A minibinder against a DUF4351 domain-containing protein from Cyanophyceae

Target sequence: MNIAPSERPRVKSECLRLLATLRLDPARMKMISGFVDTYLKLNAAEQEIFKTEIAKFEPVKQEVVMKIVTSWQLEGKQEIIIRQLNRKVGAIAPELQEQILQLPNTQLEDLGEALLDFNSQEDLVNWLQGV

Starting binder: DDEALAEFLEKVLELLGKVPGFSPKELKGLKKALNYMVEQFDKLLESGDPDDEALEKIIAEADAIYKKNYKEAEKEEKEEKKQ

Here is the predicted structure of the unmutated complex.
């Protein structure tokens, strides 16, 4: 039997596995997977079980699901960094926010460290010009 | 295509019903929210490539539908028990 009623990470992984079989367009995949993520938030211990279940998937399905999971991680990181920037330098112009959302993961992490030393939005602009 | 998506949505709701804390009334609200989300997404697709802001707005509206339905279900249960 594949799913016990009380196992949140196993239910989440099974939902994503089924979603991967549909071969939906990327935007629909993001919307429906986001719905699942909204209602099945996992703690750290549950997240480890979730990763273990994903590792058991067929390689193609595993790749699809891991892209979804990686996207969630990037979005969470973006959200935190933008909140921190708003506190350090005030409201960020929409153009600058869009540039931040386009940064690859490693540059986003570098920004997270650099922003600790920012005193103004000009510092952000100068930093973004150097990437 | 549409038939496979509908079957998938019913299976997701069935699996969610196995999670502690999801009552039948909660699952009814989730079904309404999910159907709304899919319907709005199909409309958005007709206008081209959806952006992230539009998708997040649809999700937020679907969550509001879920929360409204959940509050109504709680109200119904309390009234039934007091009669």
């Amino acid at each position: 039997m594949n799913i016990a009623p009380s196992e949140r990470p196993r239910v989440k992984s099974e939902c994503l596995r089924l979603l991967a079989t549909l071969r939906l367009d990327p935007a629909r995949m993001k919307m429906i997977s986001g719905f699942v993520d909204t209602y099945l938030k996992l703690n750290a211990a549950e997240q480890e079980i979730f990763k273990t279940e994903i590792a058991k998937f067929e390689p193609v399905k595993q790749e699809v699901v891991m892209k979804i999971v990686t996207s969630w991680q990037l979005e969470g990181k973006q959200e935190i960094i933008i909140r921190q920037l708003n506190r350090k330098v005030g409201a960020i112009a929409p153009e600058l926010q869009e540039q931040i959302l386009q940064l690859p993961n490693t540059q986003l992490e570098d920004l997270g460290e650099a922003l600790l030393d920012f005193n103004s939005q000009e510092d952000l602009v100068n930093w973004l010009q150097g990437v | 295509d549409d038939e496979a998506l509908a079957e998938f949505l019913e299976k997701v709701l069935e699996l969610l019903g196995k999670v502690p804390g999801f009552s039948p009334k909660e699952l009814k609200g989730l079904k309404k929210a999910l159907n709304y989300m899919v319907e709005q997404f199909d409309k958005l697709l007709e206008s081209g490539d959806p952006d992230d802001e539009a998708l997040e707005k649809i999700i937020a509206e679907a969550d509001a539908i879920y929360k409204k339905n959940y509050k109504e279900a709680e109200k119904e249960e309390k009234e039934e028990k007091k009669q």

Nothing here was tested at the bench: the structures and all changes in binding are computed predictions.

Trial 1. The swaps L5W, K18S and D52L were made together in the starting binder, and the design ranked worse. They enlarged a side chain and removed a positive charge in the first helix, and replaced an acid with a hydrophobic residue in the third. Neither version could be placed reliably on the target, so no contact could account for the drop.

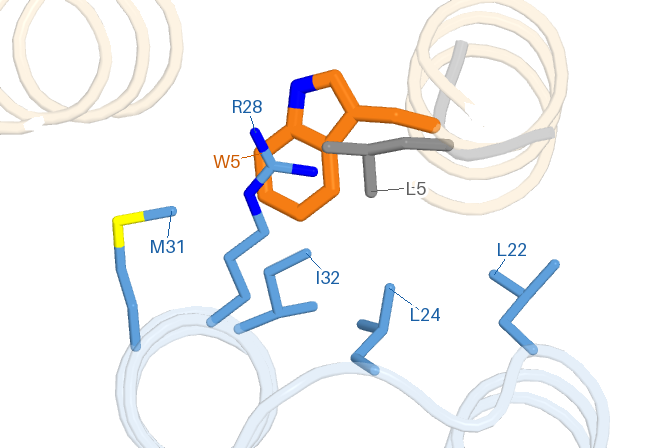
The L5W swap near target L22, L24 and I32, with the old side chain in gray, the new one in orange and target residues in blue. Here and below, any dashes link polar atoms that lie close in one sampled model; the text follows the consensus of the predictions, so the two can differ.

Trial 2. With P20A, A33V and V38S, the binder came out behind in the prediction. A loop lost its rigid proline, while the second helix gained a branched side chain at one position and a small polar one at another. The binding mode was still uncertain, and the starting design remained the parent.

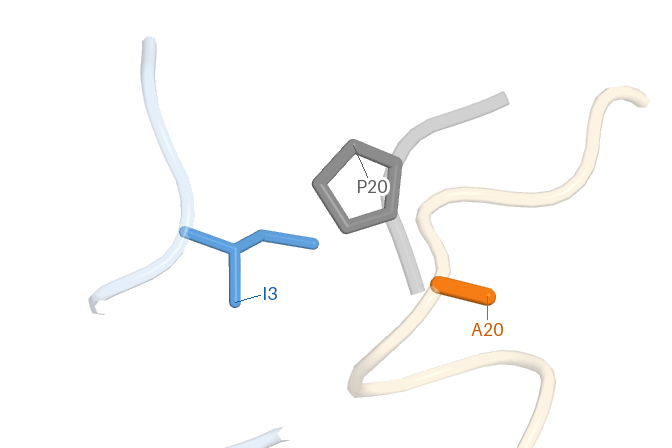
The P20A swap near target I3, with the old binder laid onto the new pose.

Trial 3. F8W, L16V and L30V were tried as a set, and predicted affinity fell. The first enlarged an aromatic ring, and the others shortened leucines in the first and second helices. Valine suits a helix less well than leucine, which may have mattered, but there was no trustworthy interface to inspect.

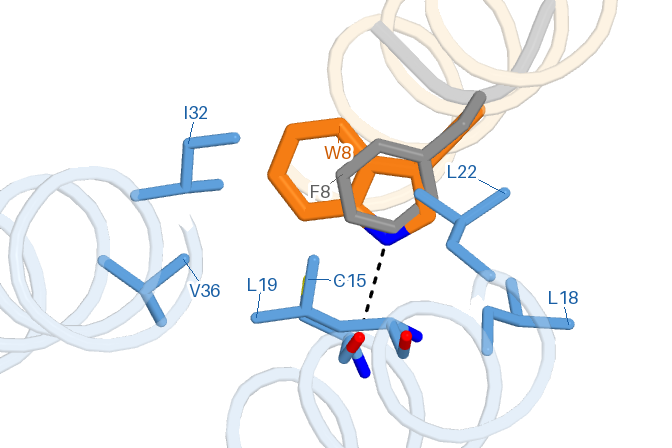
The F8W swap among target C15, L18, L19, L22, I32 and V36.

Trial 4. The single swap N35T, in the binder's second helix, ranked worse. It exchanged a polar amide for a branched side chain with a hydroxyl group. The binder's position on the target stayed unresolved, leaving the loss unexplained.

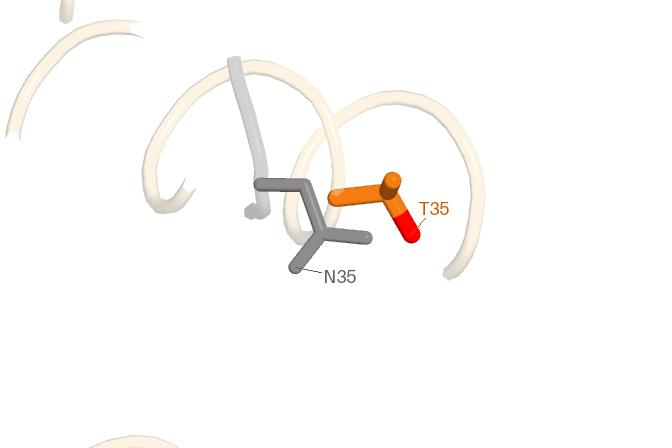
The N35T swap, with no target residue close enough to be drawn.

Trial 5. F41N, also in the second helix, was predicted to bind more weakly. A large hydrophobic ring became a small polar group, which would offer less to any nonpolar surface. That was only a chemical guess, since neither design had a dependable pose.

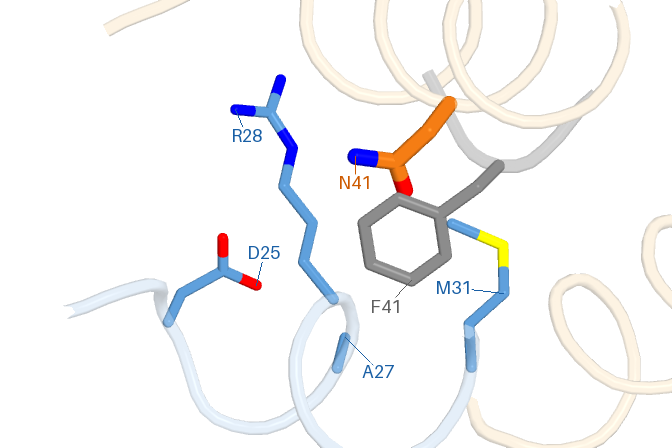
The F41N swap near target D25, A27, R28 and M31.

Trial 6. F8L, L55V and Y70F went in together, and predicted affinity rose sharply. Where the parent had no clear binding mode, this design settled into one. In the binder's first helix, L8 nestled against target L18, L19 and L22, and in the third, V55 lay against target K30 and M31. F70 made no consistent contact with the target. Smaller aliphatic side chains may have let the helices sit closer to these largely nonpolar patches, although no swap could be credited alone. All three were carried forward in the new parent.

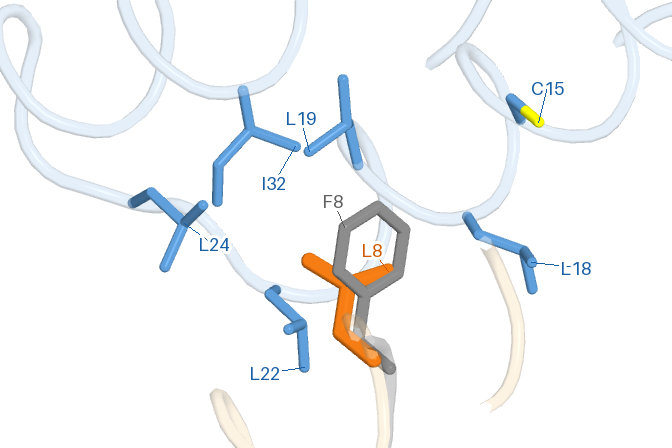
The F8L swap beside target L18, L19 and L22, with C15, L24 and I32 nearby.

Trial 7. After P50R, the binder came out far behind in the prediction. Its P50, in the loop between the second and third helices, had rested on target A27, and with arginine there the whole pose became uncertain. Proline may have held the loop in a useful shape, or a long, positive side chain may have been unwelcome so near target R28 and K30.

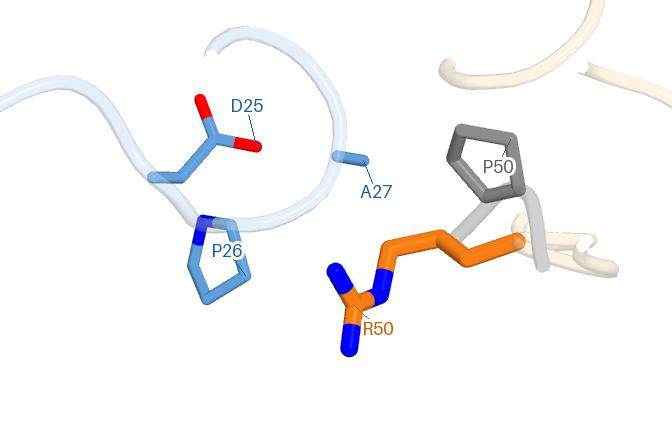
The P50R swap near target D25, P26 and A27.

Trial 8. F41L increased predicted affinity. The leucine, in the binder's second helix, touched target A27, R28 and M31, just as the phenylalanine had. Elsewhere, binder D42 formed a salt bridge with target R28, and binder P50 lost touch with target A27. A smaller, more flexible hydrophobe plausibly fitted this spot better and let the neighbouring acid reach the arginine. The design became the parent.

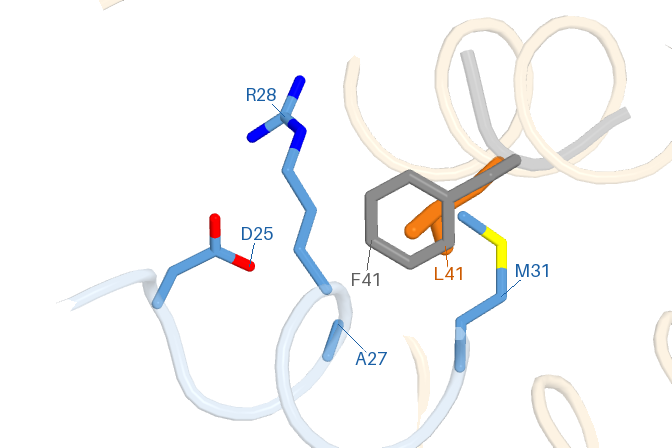
The F41L swap against target A27, R28 and M31, with D25 nearby.

Trial 9. The combination of L15I, F22V and A33M ranked far worse. In the parent, binder L15 had lain against target E14 and C15, the loop residue F22 had met target Y39, and binder A33 had only grazed target F35 and Y39. The variant had no reliable pose. Altered branching at 15, the missing ring at 22 or extra bulk at 33 could each have disturbed the fit.

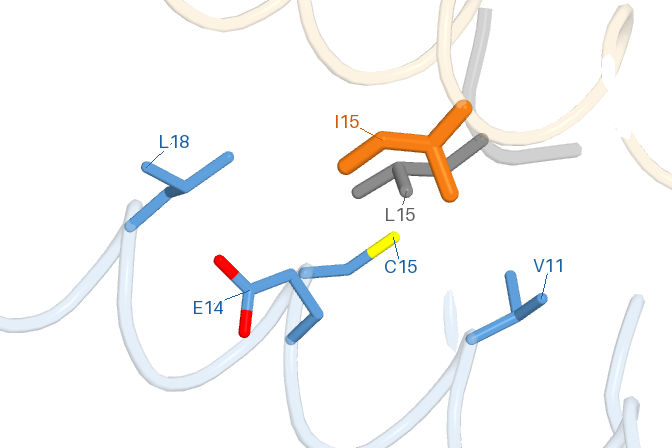
The L15I swap near target V11, E14, C15 and L18.

Trial 10. With L41W alone, predicted affinity fell steeply. The tryptophan still reached target R28 and M31 but gave up the leucine's contact with A27, and binder V19, far along the interface, came away from target R8. The large ring seemed to have shifted the binder as a whole. Leucine had now outranked both phenylalanine and tryptophan here, suggesting a site with limited room.

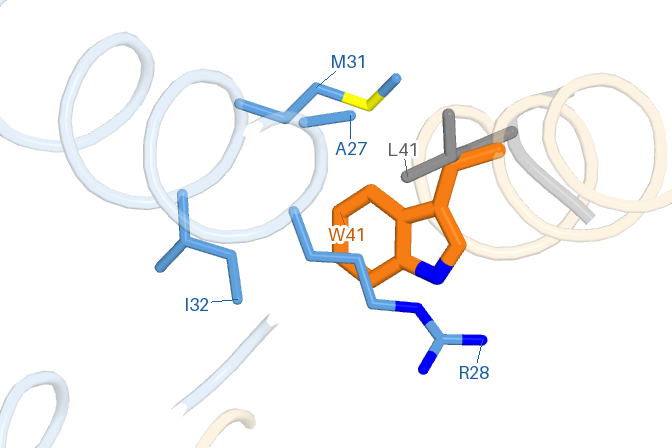
The L41W swap near target A27, R28, M31 and I32.

Trial 11. A design carrying L8V, L15I and F22G was predicted to bind much more weakly. Each swap altered a binder residue at the interface: L8 had sat against target L18, L19 and L22, L15 against E14 and C15, and F22 against Y39. No well-defined complex remained. Valine would have had less reach and glycine no side chain to offer, but the blame could not be divided among the swaps.

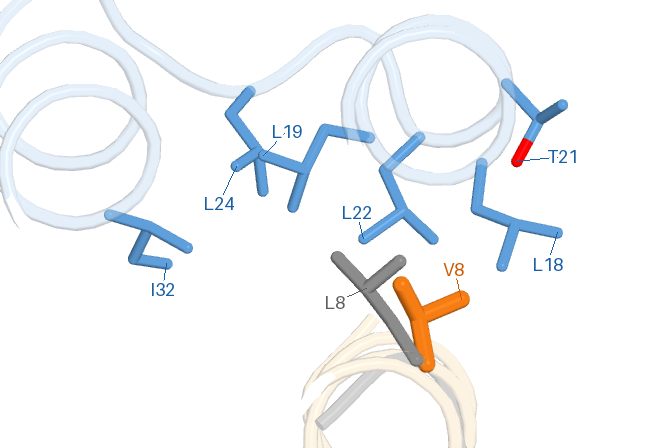
The L8V swap near target L18, L19, T21, L22, L24 and I32.

Trial 12. A4V, L15F and D52E together ranked far worse. Binder A4 had brushed target L22, L15 had covered target E14 and C15, and D52 had leaned on target K30. With all three enlarged, the binder could no longer be placed with confidence. Every variant that replaced L15 had lost the pose, hinting that leucine's shape mattered, though it was never changed on its own.

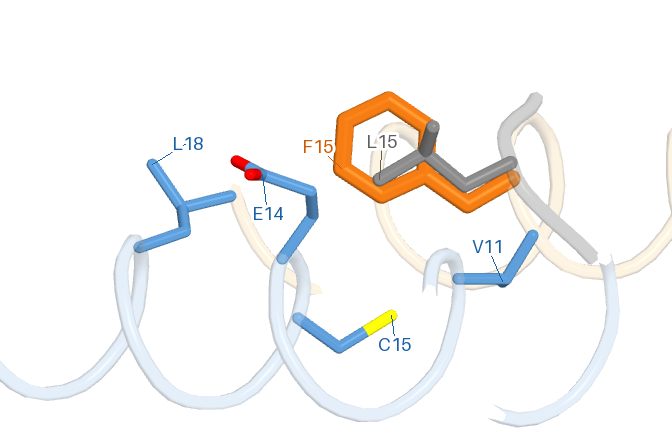
The L15F swap near target V11, E14, C15 and L18.

Trial 13. Predicted affinity decreased with D63N, in the binder's third helix. Asparagine kept the hydrogen bond that aspartate had made to target Y39. Elsewhere, binder L5 slipped off target L24, while binder P50 returned to target A27. A charged carboxylate generally accepts a stronger hydrogen bond from tyrosine than a neutral amide does, which might explain why keeping the bond was not enough.

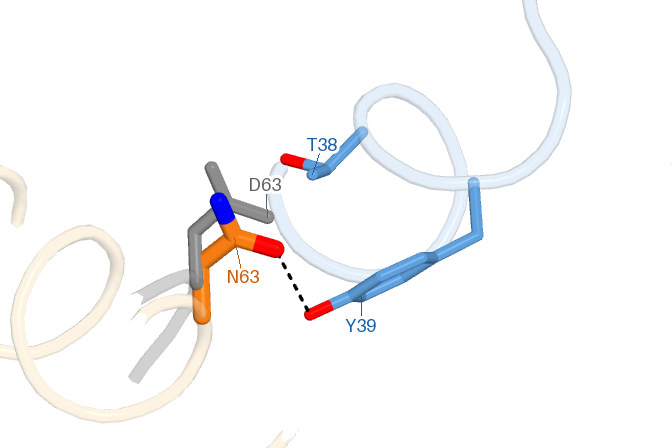
The D63N swap beside target T38 and Y39.

Trial 14. L16F, in the binder's first helix, came out ahead in the prediction. Leucine had touched target F35 and L40, and phenylalanine kept both while extending to C15, V36 and Y39. The ring appeared to fill a hydrophobic hollow that leucine had only partly occupied. The gain came even though binder D52 now sat near the like charge of target E75. This design became the parent.

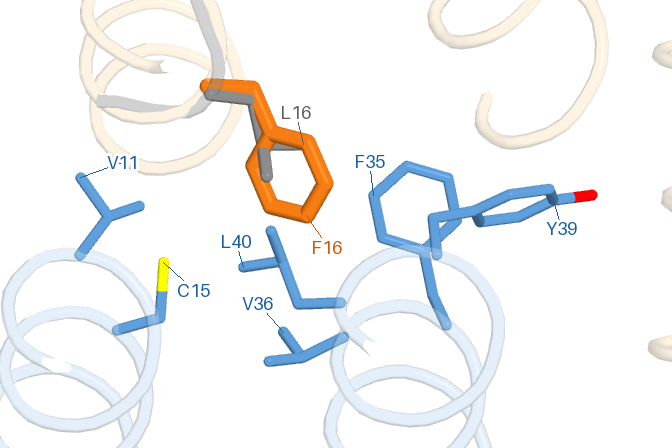
The L16F swap among target V11, C15, F35, V36, Y39 and L40.

Trial 15. With A33H, in the second helix, the binder ranked worse. Alanine had made glancing contact with target Y39, whereas histidine held no lasting contact at all. Binder I59 also lost its contact with target G34, and binder D52 moved away from target E75. The bulkier, more polar side chain may have loosened the nearby packing while adding nothing of its own.

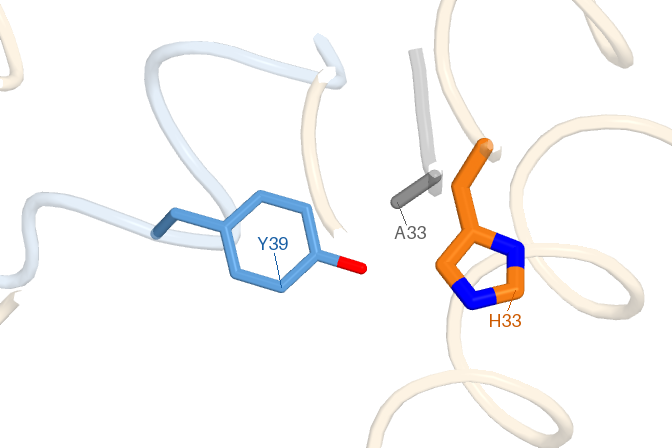
The A33H swap near target Y39.

Trial 16. L45E left predicted affinity about where it was. Leucine, in the binder's second helix, had lain along target R28. Glutamate formed a salt bridge with that arginine instead, but also came close to the negative charge of target D25. Binder D63 additionally pressed against target Y39, and binder D52 drew away from target E75. The new attraction was probably offset by the repulsion and the lost nonpolar contact, and the parent was kept.

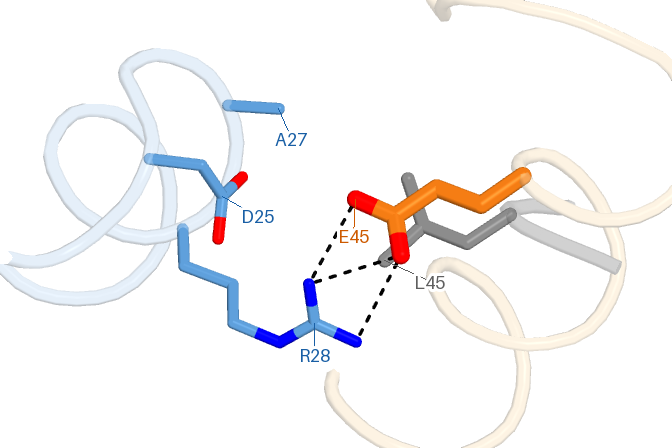
The L45E swap near target D25, A27 and R28.

Trial 17. The L30M design ranked about level with the parent. Methionine, in the binder's second helix, met target F35 and Y39 as leucine had. Binder F16 traded its contact with target Y39 for one with V11, binder F22 reached target L40, and binder D52 was no longer near target E75. Either flexible hydrophobe seemed to suit the aromatic pair, and the swap was not carried forward.

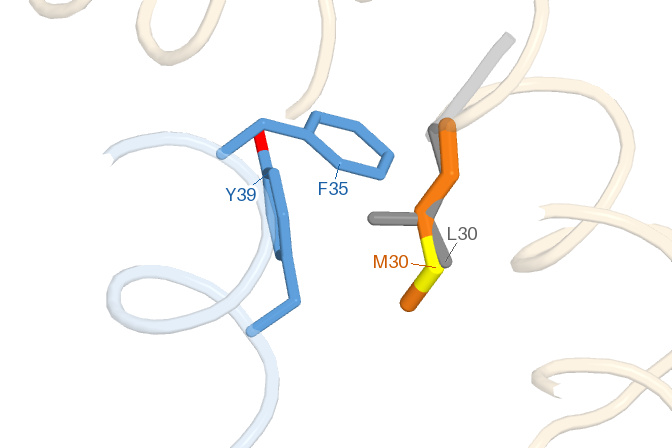
The L30M swap against target F35 and Y39.

The best design overall was that of trial 14, which carried F8L, L16F, F41L, L55V and Y70F. It ranked far better than the start and had a confidently predicted interface.

Final binder: DDEALAELLEKVLELFGKVPGFSPKELKGLKKALNYMVEQLDKLLESGDPDDEAVEKIIAEADAIYKKNFKEAEKEEKEEKKQ

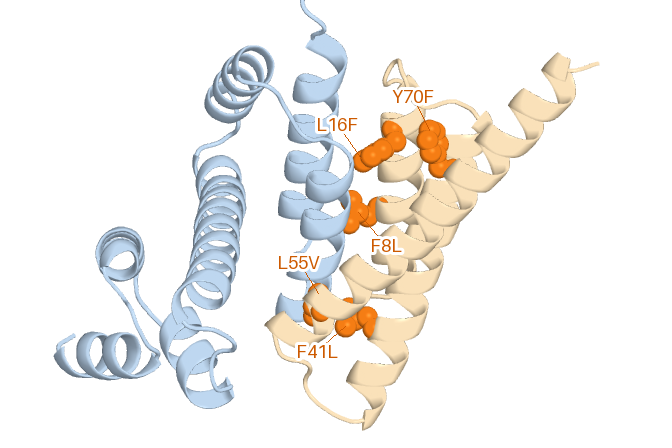
The final complex, with the target in pale blue, the binder in pale orange and the side chains that differ from the start as orange spheres.

For this target, the predictions favored a mostly hydrophobic binding face with side chains sized to each site. From the binder's first helix, L8 met target L18, L19 and L22, and L15 met E14 and C15, although both were judged only within sets of swaps. At binder position 16, phenylalanine was preferred to leucine for the hollow around target C15, F35, V36, Y39 and L40. Target F35 and Y39 accepted leucine or methionine at binder position 30. Around target A27 and M31, the favored arrangement was a leucine at binder position 41, with V55 alongside.

Polar contacts bordered this face in the model: binder D42 paired with target R28, binder E56 with target K30, and binder D63 with target Y39, where the acid was favored over the amide. The predictions argued against tryptophan at binder position 41, arginine in place of the loop proline at 50, and histidine at 33. An added salt bridge from position 45 brought no predicted gain, probably in part because it put an acid beside target D25.